Side-chain substitutions in a minibinder against a SpoIIAA-like protein

The starting design was a 90-residue helical minibinder, and the prediction could not place it reliably on its target, a SpoIIAA-like protein from Planctomycetia. All structures and outcomes described here were computed from models of the binding interface, and none was measured.

Target sequence: MADEIDVTIDEDLVEVHATGKLTRQMYEDHMPRLNEVIDKYGSLRILFFMKDFQGWSADGLWEDIKFESKHGGDISRLAIVGELRWHAGMAEVCNMFTSATVKYFDPGDLEVAREWIAADPK

Starting binder sequence: MKKKELKEAKKDVKKLLKKLEKIAKKYPGKPYEDYEEPADKLIDEVLEKLRKYSNIPEAKEALVILLAGIGADPKTQKEYMEYIEKFLKQ

Backbone model:
């Protein structure tokens, strides 16, 4: 199973805890579930916790770019939690690729991030 | 005008790639904290160029890959730098 990524889904809210490197296989393993949520709810809210996150393999980065190109308009809110300036830089990149409302949080603010992503954007 | 802007973007990407190469050579396999100062500066430069060249898809892609490489392990950094070099040779 995915030993470097944990995905919890509650309705349209997806919480991802990433440790290590995101690979093409991880995207292939989880994309069907995410597509089902998009089909059912019309959009996603994502909290992405960079828990010892080490980036993407080359293939994984391409899968991420494909996902954002296809489903960028389907993401309403994206909370990115990370501690390194590099993580914040990647969050700014995500903001450039999607129409989602993107916020970056330090790890000490994980609960604030959860509250923000759970709030109805209406 | 687009061709001139692409040539200018490639010049900037090439400069940033050389800075990533220096970090990769000086700090092979070291944790980010060991090279945080030069990395943070490079991150800021890459983000500035991403904003400048946001309307040039090829340059945007190369800059994103460059940014992702700053925090990556040595093998991934090498793969990313090779992808960026392909962009520069076009």
């Amino acid at each position: 199973m995915a030993d470097e990524i944990d995905v919890t889904i509650d309705e349209d809210l997806v919480e991802v805890h990433a440790t290590g490197k995101l690979t093409r296989q991880m995207y292939e393993d989880h994309m069907p579930r995410l597509n089902e949520v998009i089909d059912k709810y019309g959009s996603l809210r994502i909290l992405f916790f960079m828990k010892d996150f080490q980036g993407w393999s080359a293939d994984g980065l391409w899968e991420d770019i494909k996902f954002e190109s296809k489903h960028g308009g389907d993401i309403s809110r994206l909370a990115i939690v990370g501690e390194l300036r590099w993580h914040a830089g990647m969050a700014e990149v995500c903001n450039m690729f999607t129409s989602a409302t993107v916020k970056y949080f330090d790890p000490g603010d994980l609960e604030v991030a959860r509250e923000w992503i759970a709030a109805d954007p209406k | 005008m687009k061709k001139k802007e692409l040539k200018e973007a490639k010049k900037d990407v090439k400069k940033l790639l050389k800075k990533l190469e220096k970090i990769a050579k000086k700090y092979p396999g070291k944790p980010y904290e060991d090279y945080e100062e030069p990395a943070d500066k490079l991150i800021d430069e890459v983000l500035e160029k991403l904003r400048k060249y946001s309307n040039i898809p090829e340059a945007k892609e190369a800059l994103v890959i460059l940014l992702a490489g700053i925090g990556a392990d040595p093998k991934t950094q090498k793969e990313y730098m090779e992808y960026i070099e392909k962009f520069l040779k076009q």

Every substitution was made in the binder, and each variant was built on the running best and compared with it.

Variant 1. E61H replaced a glutamate in helix 3, which had no definable contacts while the binder's placement was uncertain. For the binder in complex with the target, this was predicted to be an affinity-neutral change. Exchanging the acid for an imidazole ring left the placement unresolved, and the starting design remained the running best.

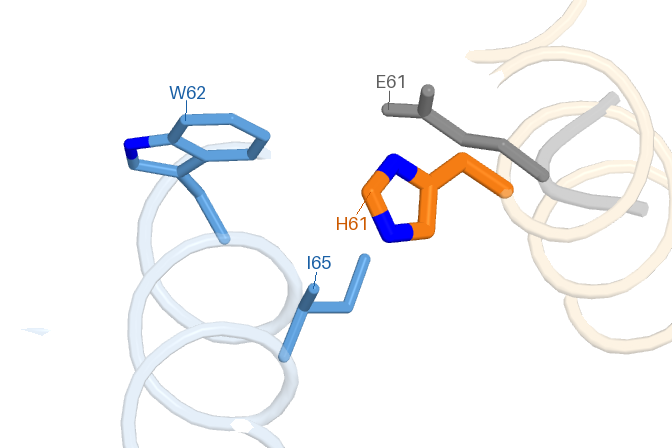
E61H beside target W62 and I65, with the old side chain in gray, the new one in orange and the target's residues in blue. In every panel, a dashed line is a polar contact in that particular model; the text counts only contacts that most of the models share.

Variant 2. K60I exchanged the neighboring lysine, also without an established partner, for a branched hydrocarbon. The predicted consequence for complex formation was no appreciable difference. The isoleucine lay against target F97, a reasonable nonpolar pairing, but this was apparently not enough to help, and it was not kept.

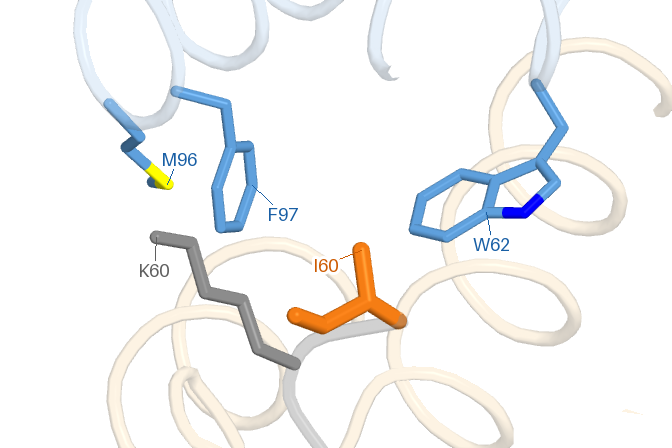
K60I with target W62, M96 and F97.

Variant 3. L50I in helix 2, K60N in helix 3 and Y80F in helix 4 altered three residues that had no assigned contacts. Computed against the running best, the outcome was negative for binding. The placement stayed uncertain, so no contact explained the decline, and all three substitutions were discarded.

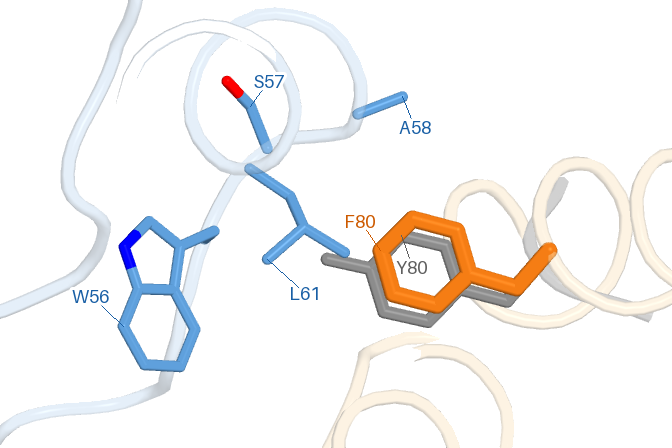
Y80F with target W56, S57, A58 and L61.

Variant 4. L50M put a longer, unbranched side chain in place of the helix 2 leucine, whose partners were still undefined. With it, the binder appeared in the model to bind about as tightly as before. The methionine rested on target V93 and M96, a nonpolar match that brought no clear benefit in this background. The starting design was retained.

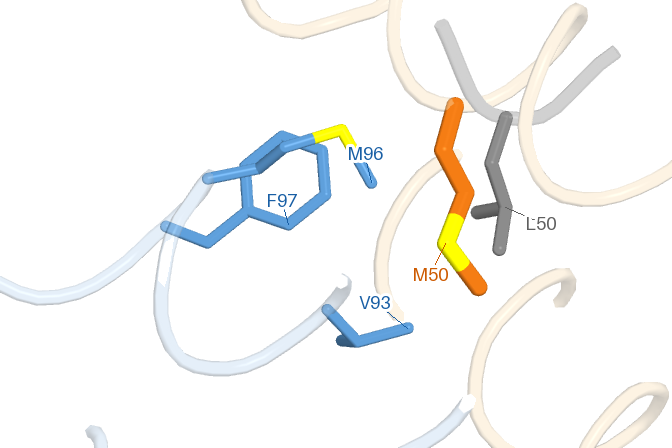
L50M with target V93, M96 and F97.

Variant 5. E33K reversed a charge in helix 2, and Y80H put a smaller ring in helix 4; neither original residue had a known partner. Owing to the pair, the predicted interaction was reinforced. The binder now had a defined placement, with K33 just reaching target E83 and H80 grazing target S57 and A58. A lysine plausibly suited the acidic E83 better than a glutamate had, although the two contributions could not be separated. This variant became the running best.

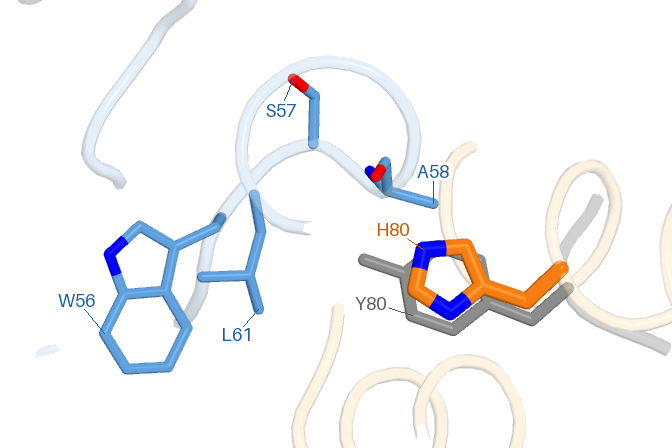
Y80H with target W56, S57, A58 and L61.

Variant 6. K60L replaced a lysine that now lay against target F97. In the modelled complex, this was an affinity-reducing change. The binder could no longer be placed reliably, and K60 was kept. The contacts did not explain why, but as with the earlier isoleucine, making this position more hydrophobic had brought no advantage.

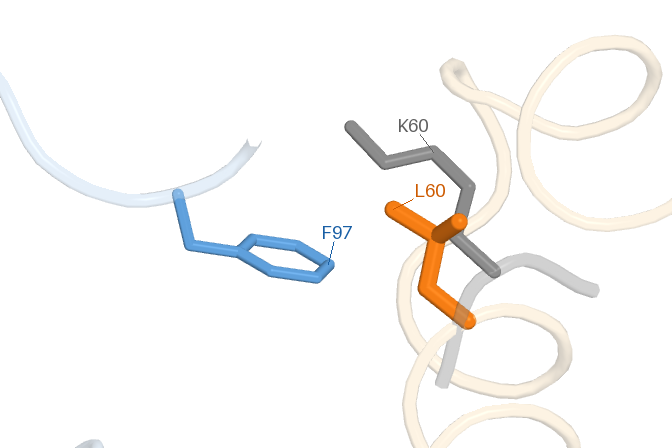
K60L with target F97.

Variant 7. L50F introduced an aromatic ring where the leucine made only marginal contact with target V93 and M96. The computed consequence for complex formation was a loss. The placement again became uncertain, perhaps because a broad, rigid ring fitted poorly between the binder and this target helix. The leucine stayed.

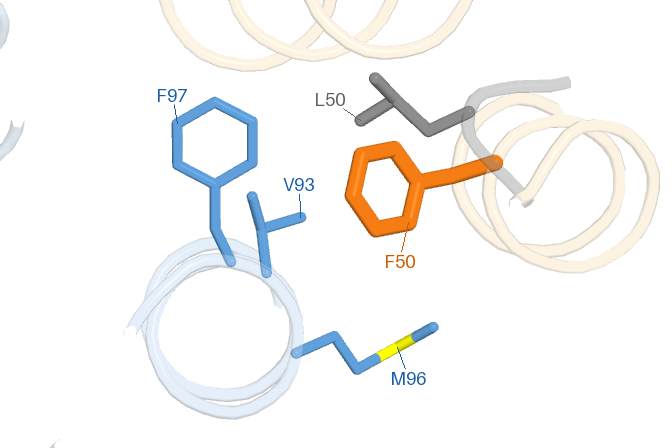
L50F with target V93, M96 and F97.

Variant 8. L67H changed a helix 3 leucine that rested on target M90 and made a backbone hydrogen bond to target W86. Computed against the running best, the outcome was strongly positive for binding. The histidine preserved both interactions and added packing against target W86 and G89, while binder L50 settled onto target M96. Glycine leaves a helix surface exposed, and the flat imidazole probably fitted over it, beside the tryptophan, better than a branched leucine. This variant became the running best.

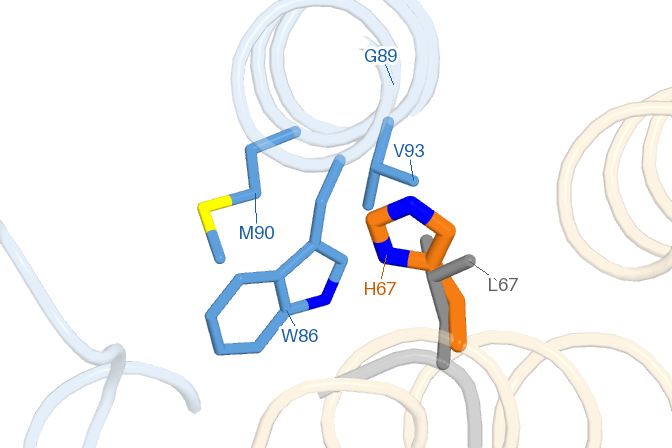
L67H with target W86, G89, M90 and V93.

Variant 9. I43Y and L47F enlarged two helix 2 residues, the first in contact with target R85 and W86 and the second with target E92. With both, the binder was predicted to bind much less tightly. It lost its defined placement, suggesting that this closely apposed face lacked room for one or both rings. Neither was kept.

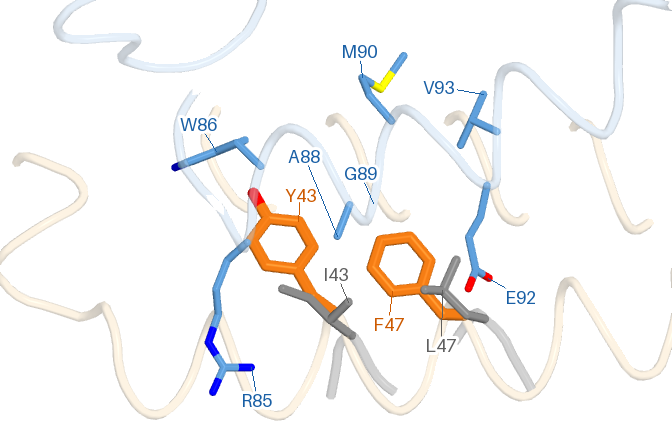
L47F and I43Y with target R85, W86, G89, E92 and neighboring residues.

Variant 10. L50S shortened the leucine lying on target M96, and T76F enlarged a helix 4 threonine that skimmed target W56, S57 and A58. Together they undermined the predicted interaction. The serine still touched M96, but the phenylalanine found no stable partner, and binder H80 lost contact with target L61. Binder L47 reached target G89, and binder H67 gained a hydrogen bond to the backbone of target W86. These additions apparently could not offset poorer nonpolar packing, and the pair was dropped.

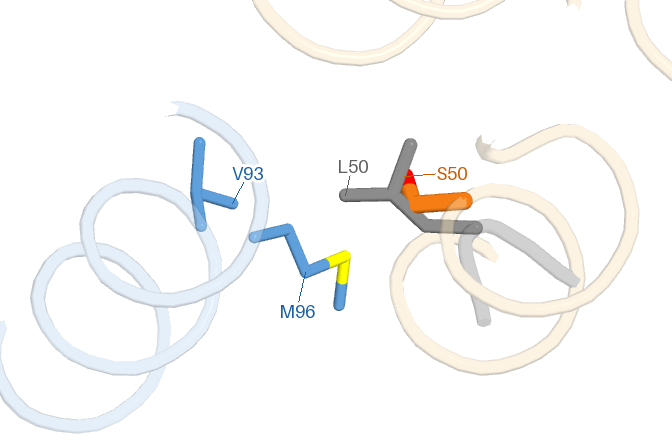
L50S with target V93 and M96.

Variant 11. E61I replaced the helix 3 glutamate, which by now just brushed target W62. For the binder in complex with the target, this was predicted to be an affinity-enhancing change. The isoleucine packed against W62, although binder D73 lost a packing contact with target K21. A hydrocarbon probably covered the indole ring better than a carboxylate, which is costly to remove from water. This variant became the running best.

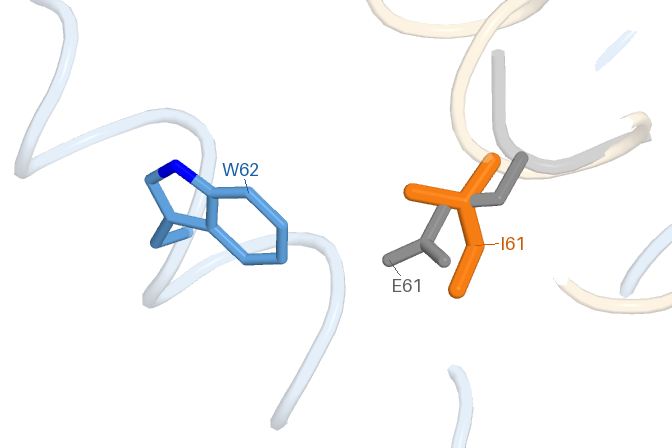
E61I with target W62.

Variant 12. L50A, K60P and H67V altered the residues contacting, respectively, target M96, target F97 and the target surface formed by W86, G89 and M90. The predicted consequence for complex formation was a large loss. No reliable placement survived. Alanine offered less packing surface, proline could have distorted helix 3, and valine lacked the histidine's flat ring; any of these might have been responsible. All were discarded.

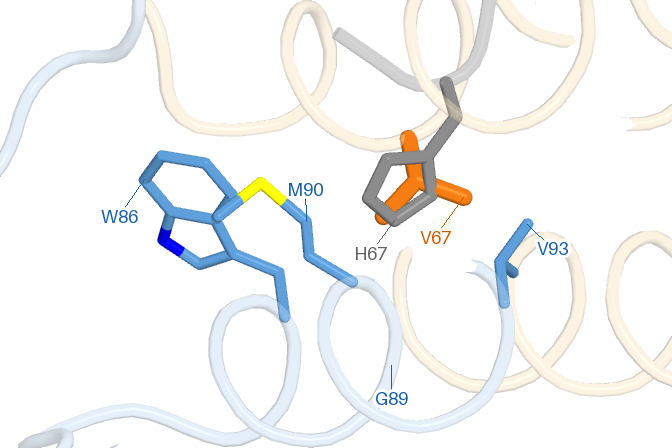
H67V with target W86, G89, M90 and V93.

Variant 13. Y32L replaced a helix 2 tyrosine lying on target L84 and W86, I65V shortened a helix 3 residue touching target W62, and D73Y replaced a loop aspartate salt-bridged to target K21. Computed against the running best, the outcome was strongly negative for binding. Binder L32 had no lasting contact, V65 moved to target L61, Y73 met target Q54, and H80 left target A58. Binder K33 gained packing with target L84 and W86 and a hydrogen bond to the backbone of target F53. Losing the aromatic contact or the salt bridge may have outweighed those gains, and the variant was set aside.

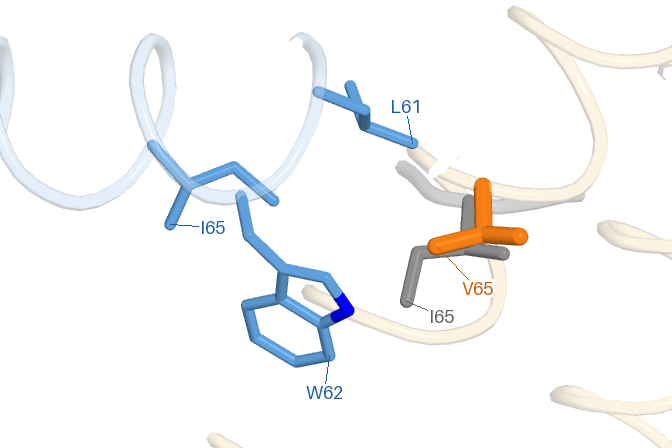
I65V with target L61, W62 and I65.

Variant 14. I43V, L50M and I65V made modest changes to residues that touched, in turn, target R85 and W86, target M96 and target W62. With these three, the binder appeared in the model to bind more tightly. Binder V43 kept both partners, M50 spanned target V93, M96 and F97, and V65 contacted target L61 as well as W62, though binder V64 lost target V93. Smaller valines and a flexible methionine may have let the surfaces mesh more closely. Since L50M alone had been neutral in the starting design, and I65V had also appeared in a poor variant, the credit belonged to the combination, which became the running best.

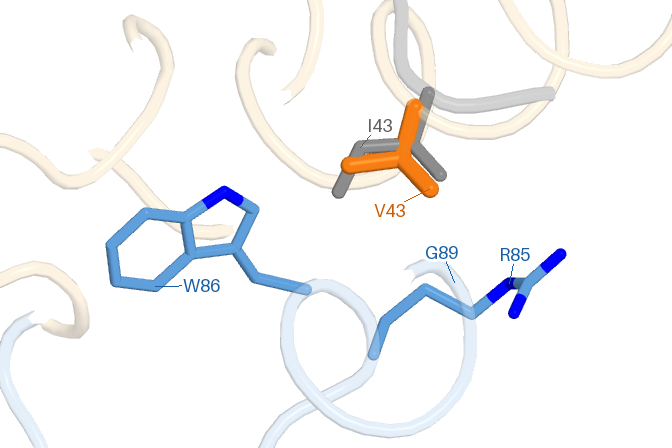
I43V with target R85, W86 and G89.

Variant 15. M50Q placed an amide where methionine spanned target V93, M96 and F97, and A68I enlarged a helix 3 alanine facing target L61. The pair severely undermined the predicted interaction. The glutamine retained only M96. The isoleucine reached target W56 as well as L61, but binder I61 and V65 both lost target W62, and binder H67 lost its packing against target W86. The amide probably suited its nonpolar surroundings poorly, and the added bulk may have levered helix 3 away. Neither was kept.

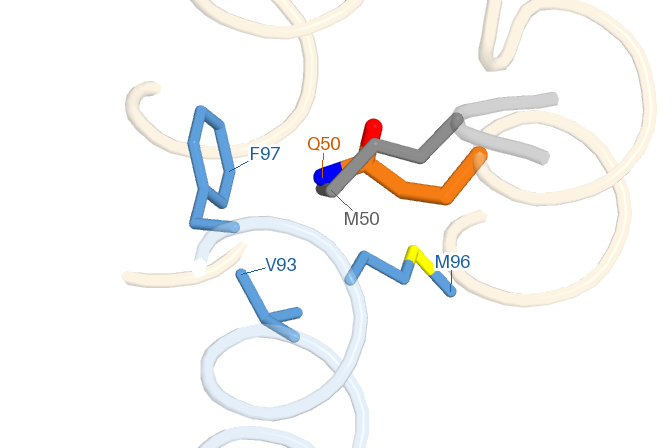
M50Q with target V93, M96 and F97.

Variant 16. T76S and Y83D reduced two helix 4 side chains, which rested on target S57 and W62, respectively. In the modelled complex, this was an affinity-reducing change. The serine made only glancing contacts with target K21, W56, S57 and A58, and the aspartate scarcely reached W62. A short acid was probably a poor replacement for a ring beside tryptophan, although its effect was not isolated. The running best was unchanged.

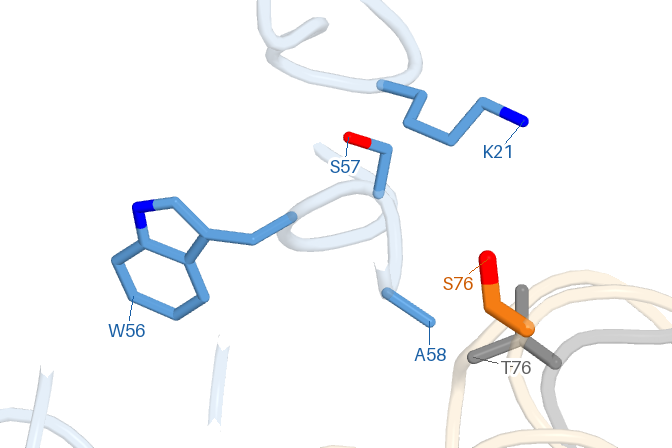
T76S with target K21, W56, S57 and A58.

Variant 17. D40W, D44W and V65W introduced tryptophans. In helix 2, D40 had lain against target R85 and D44 had formed a salt bridge with it, while V65 had touched target L61 and W62. The computed consequence for complex formation was a large loss. Binder W40 still met R85, but W44 had no steady partner. Binder W65 spread across target A58, L61, W62 and I65. Elsewhere, binder E36 gained a hydrogen bond to the R85 backbone, and binder H67 and A68 reached target V93 and W56, respectively, while binder V43, T76 and H80 each lost a contact. The new packing apparently could not repay the missing charge pairing and the disturbed fit, and the variant was discarded.

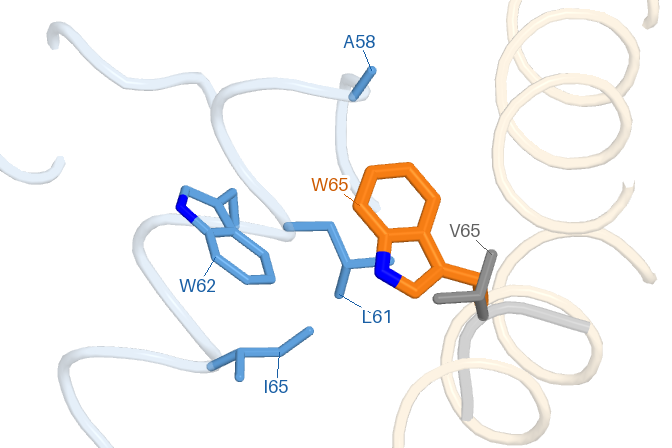
V65W with target A58, L61, W62 and I65.

Variant 18. K2M changed a helix 1 lysine that made no persistent contact with the target. Computed against the running best, the outcome was flat for binding. The methionine also had no partner, consistent with a position away from the interface, and it was not adopted.

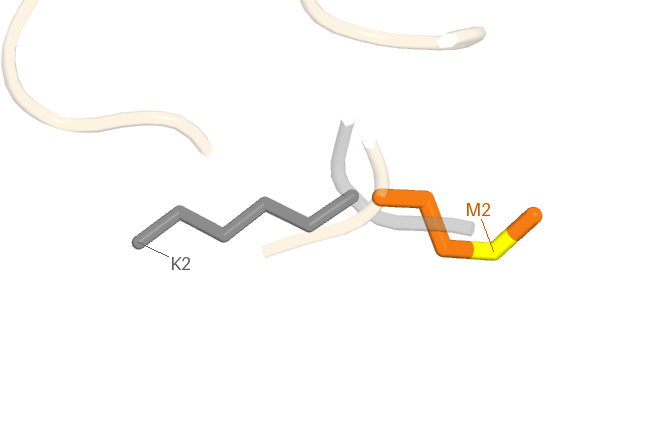
K2M, with no target residue near enough to be drawn.

Variant 19. V64I added a methylene group to a helix 3 valine resting on target F97. With it, the binder was predicted to bind about as tightly as before. The isoleucine touched target V93 as well as F97, so the extra carbon seemed to be tolerated without being useful. The valine was kept.

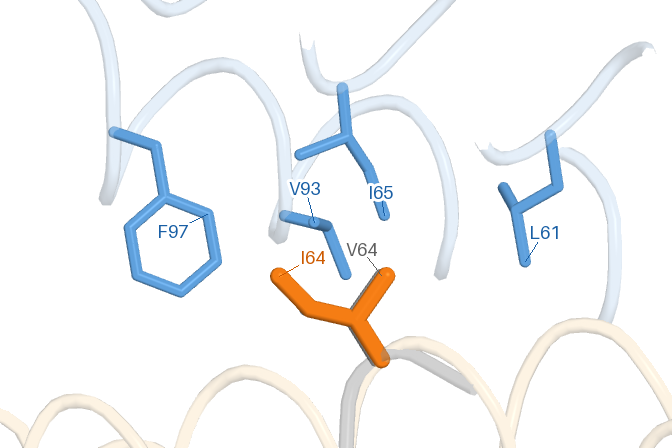
V64I with target L61, I65, V93 and F97.

The best design overall was variant 14, which carried E33K, I43V, L50M, E61I, I65V, L67H and Y80H. Its interface was modelled with confidence, and it was predicted to bind far better than the starting design.

Final binder sequence: MKKKELKEAKKDVKKLLKKLEKIAKKYPGKPYKDYEEPADKLVDEVLEKMRKYSNIPEAKIALVVLHAGIGADPKTQKEHMEYIEKFLKQ

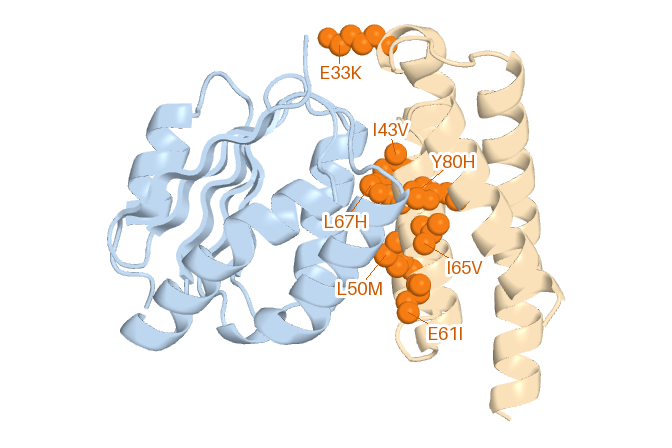
The whole final complex, with the target in pale blue, the binder in pale orange and the side chains that differ from the start as orange spheres.

For this target, the predictions favor close nonpolar packing against two helices, bordered by complementary charges. On the target helix running through W86 and F97, the clearest preference is for histidine at binder position 67, lying against target W86, G89 and M90. The favored design also covers target V93, M96 and F97 with a flexible methionine at 50, supported by L47, K60 and V64, and flanks target W86 with Y32 and a compact V43. On the other helix, target W62 favors a hydrophobic residue at binder position 61, with Y83 alongside. Small side chains at binder positions 65 and 68 face target L61, while T76, E79 and H80 cover target S57 and A58.

Around this core, the preferred model pairs binder K33 with target E83, binder D44 with target R85, binder R51 with target E92 and binder D73 with target K21. The predictions argue against trading the two aspartates for aromatics, adding bulk at binder positions 43, 47, 65 or 68, placing aromatic, very small or polar residues at 50, removing the rings at 32, 67 or 83, and putting leucine or proline at 60. Most of these cautions rest on combined substitutions and are less certain for any one position. Throughout, the predictions favor side chains that fit without displacing their neighbors over those that merely reach more of the target.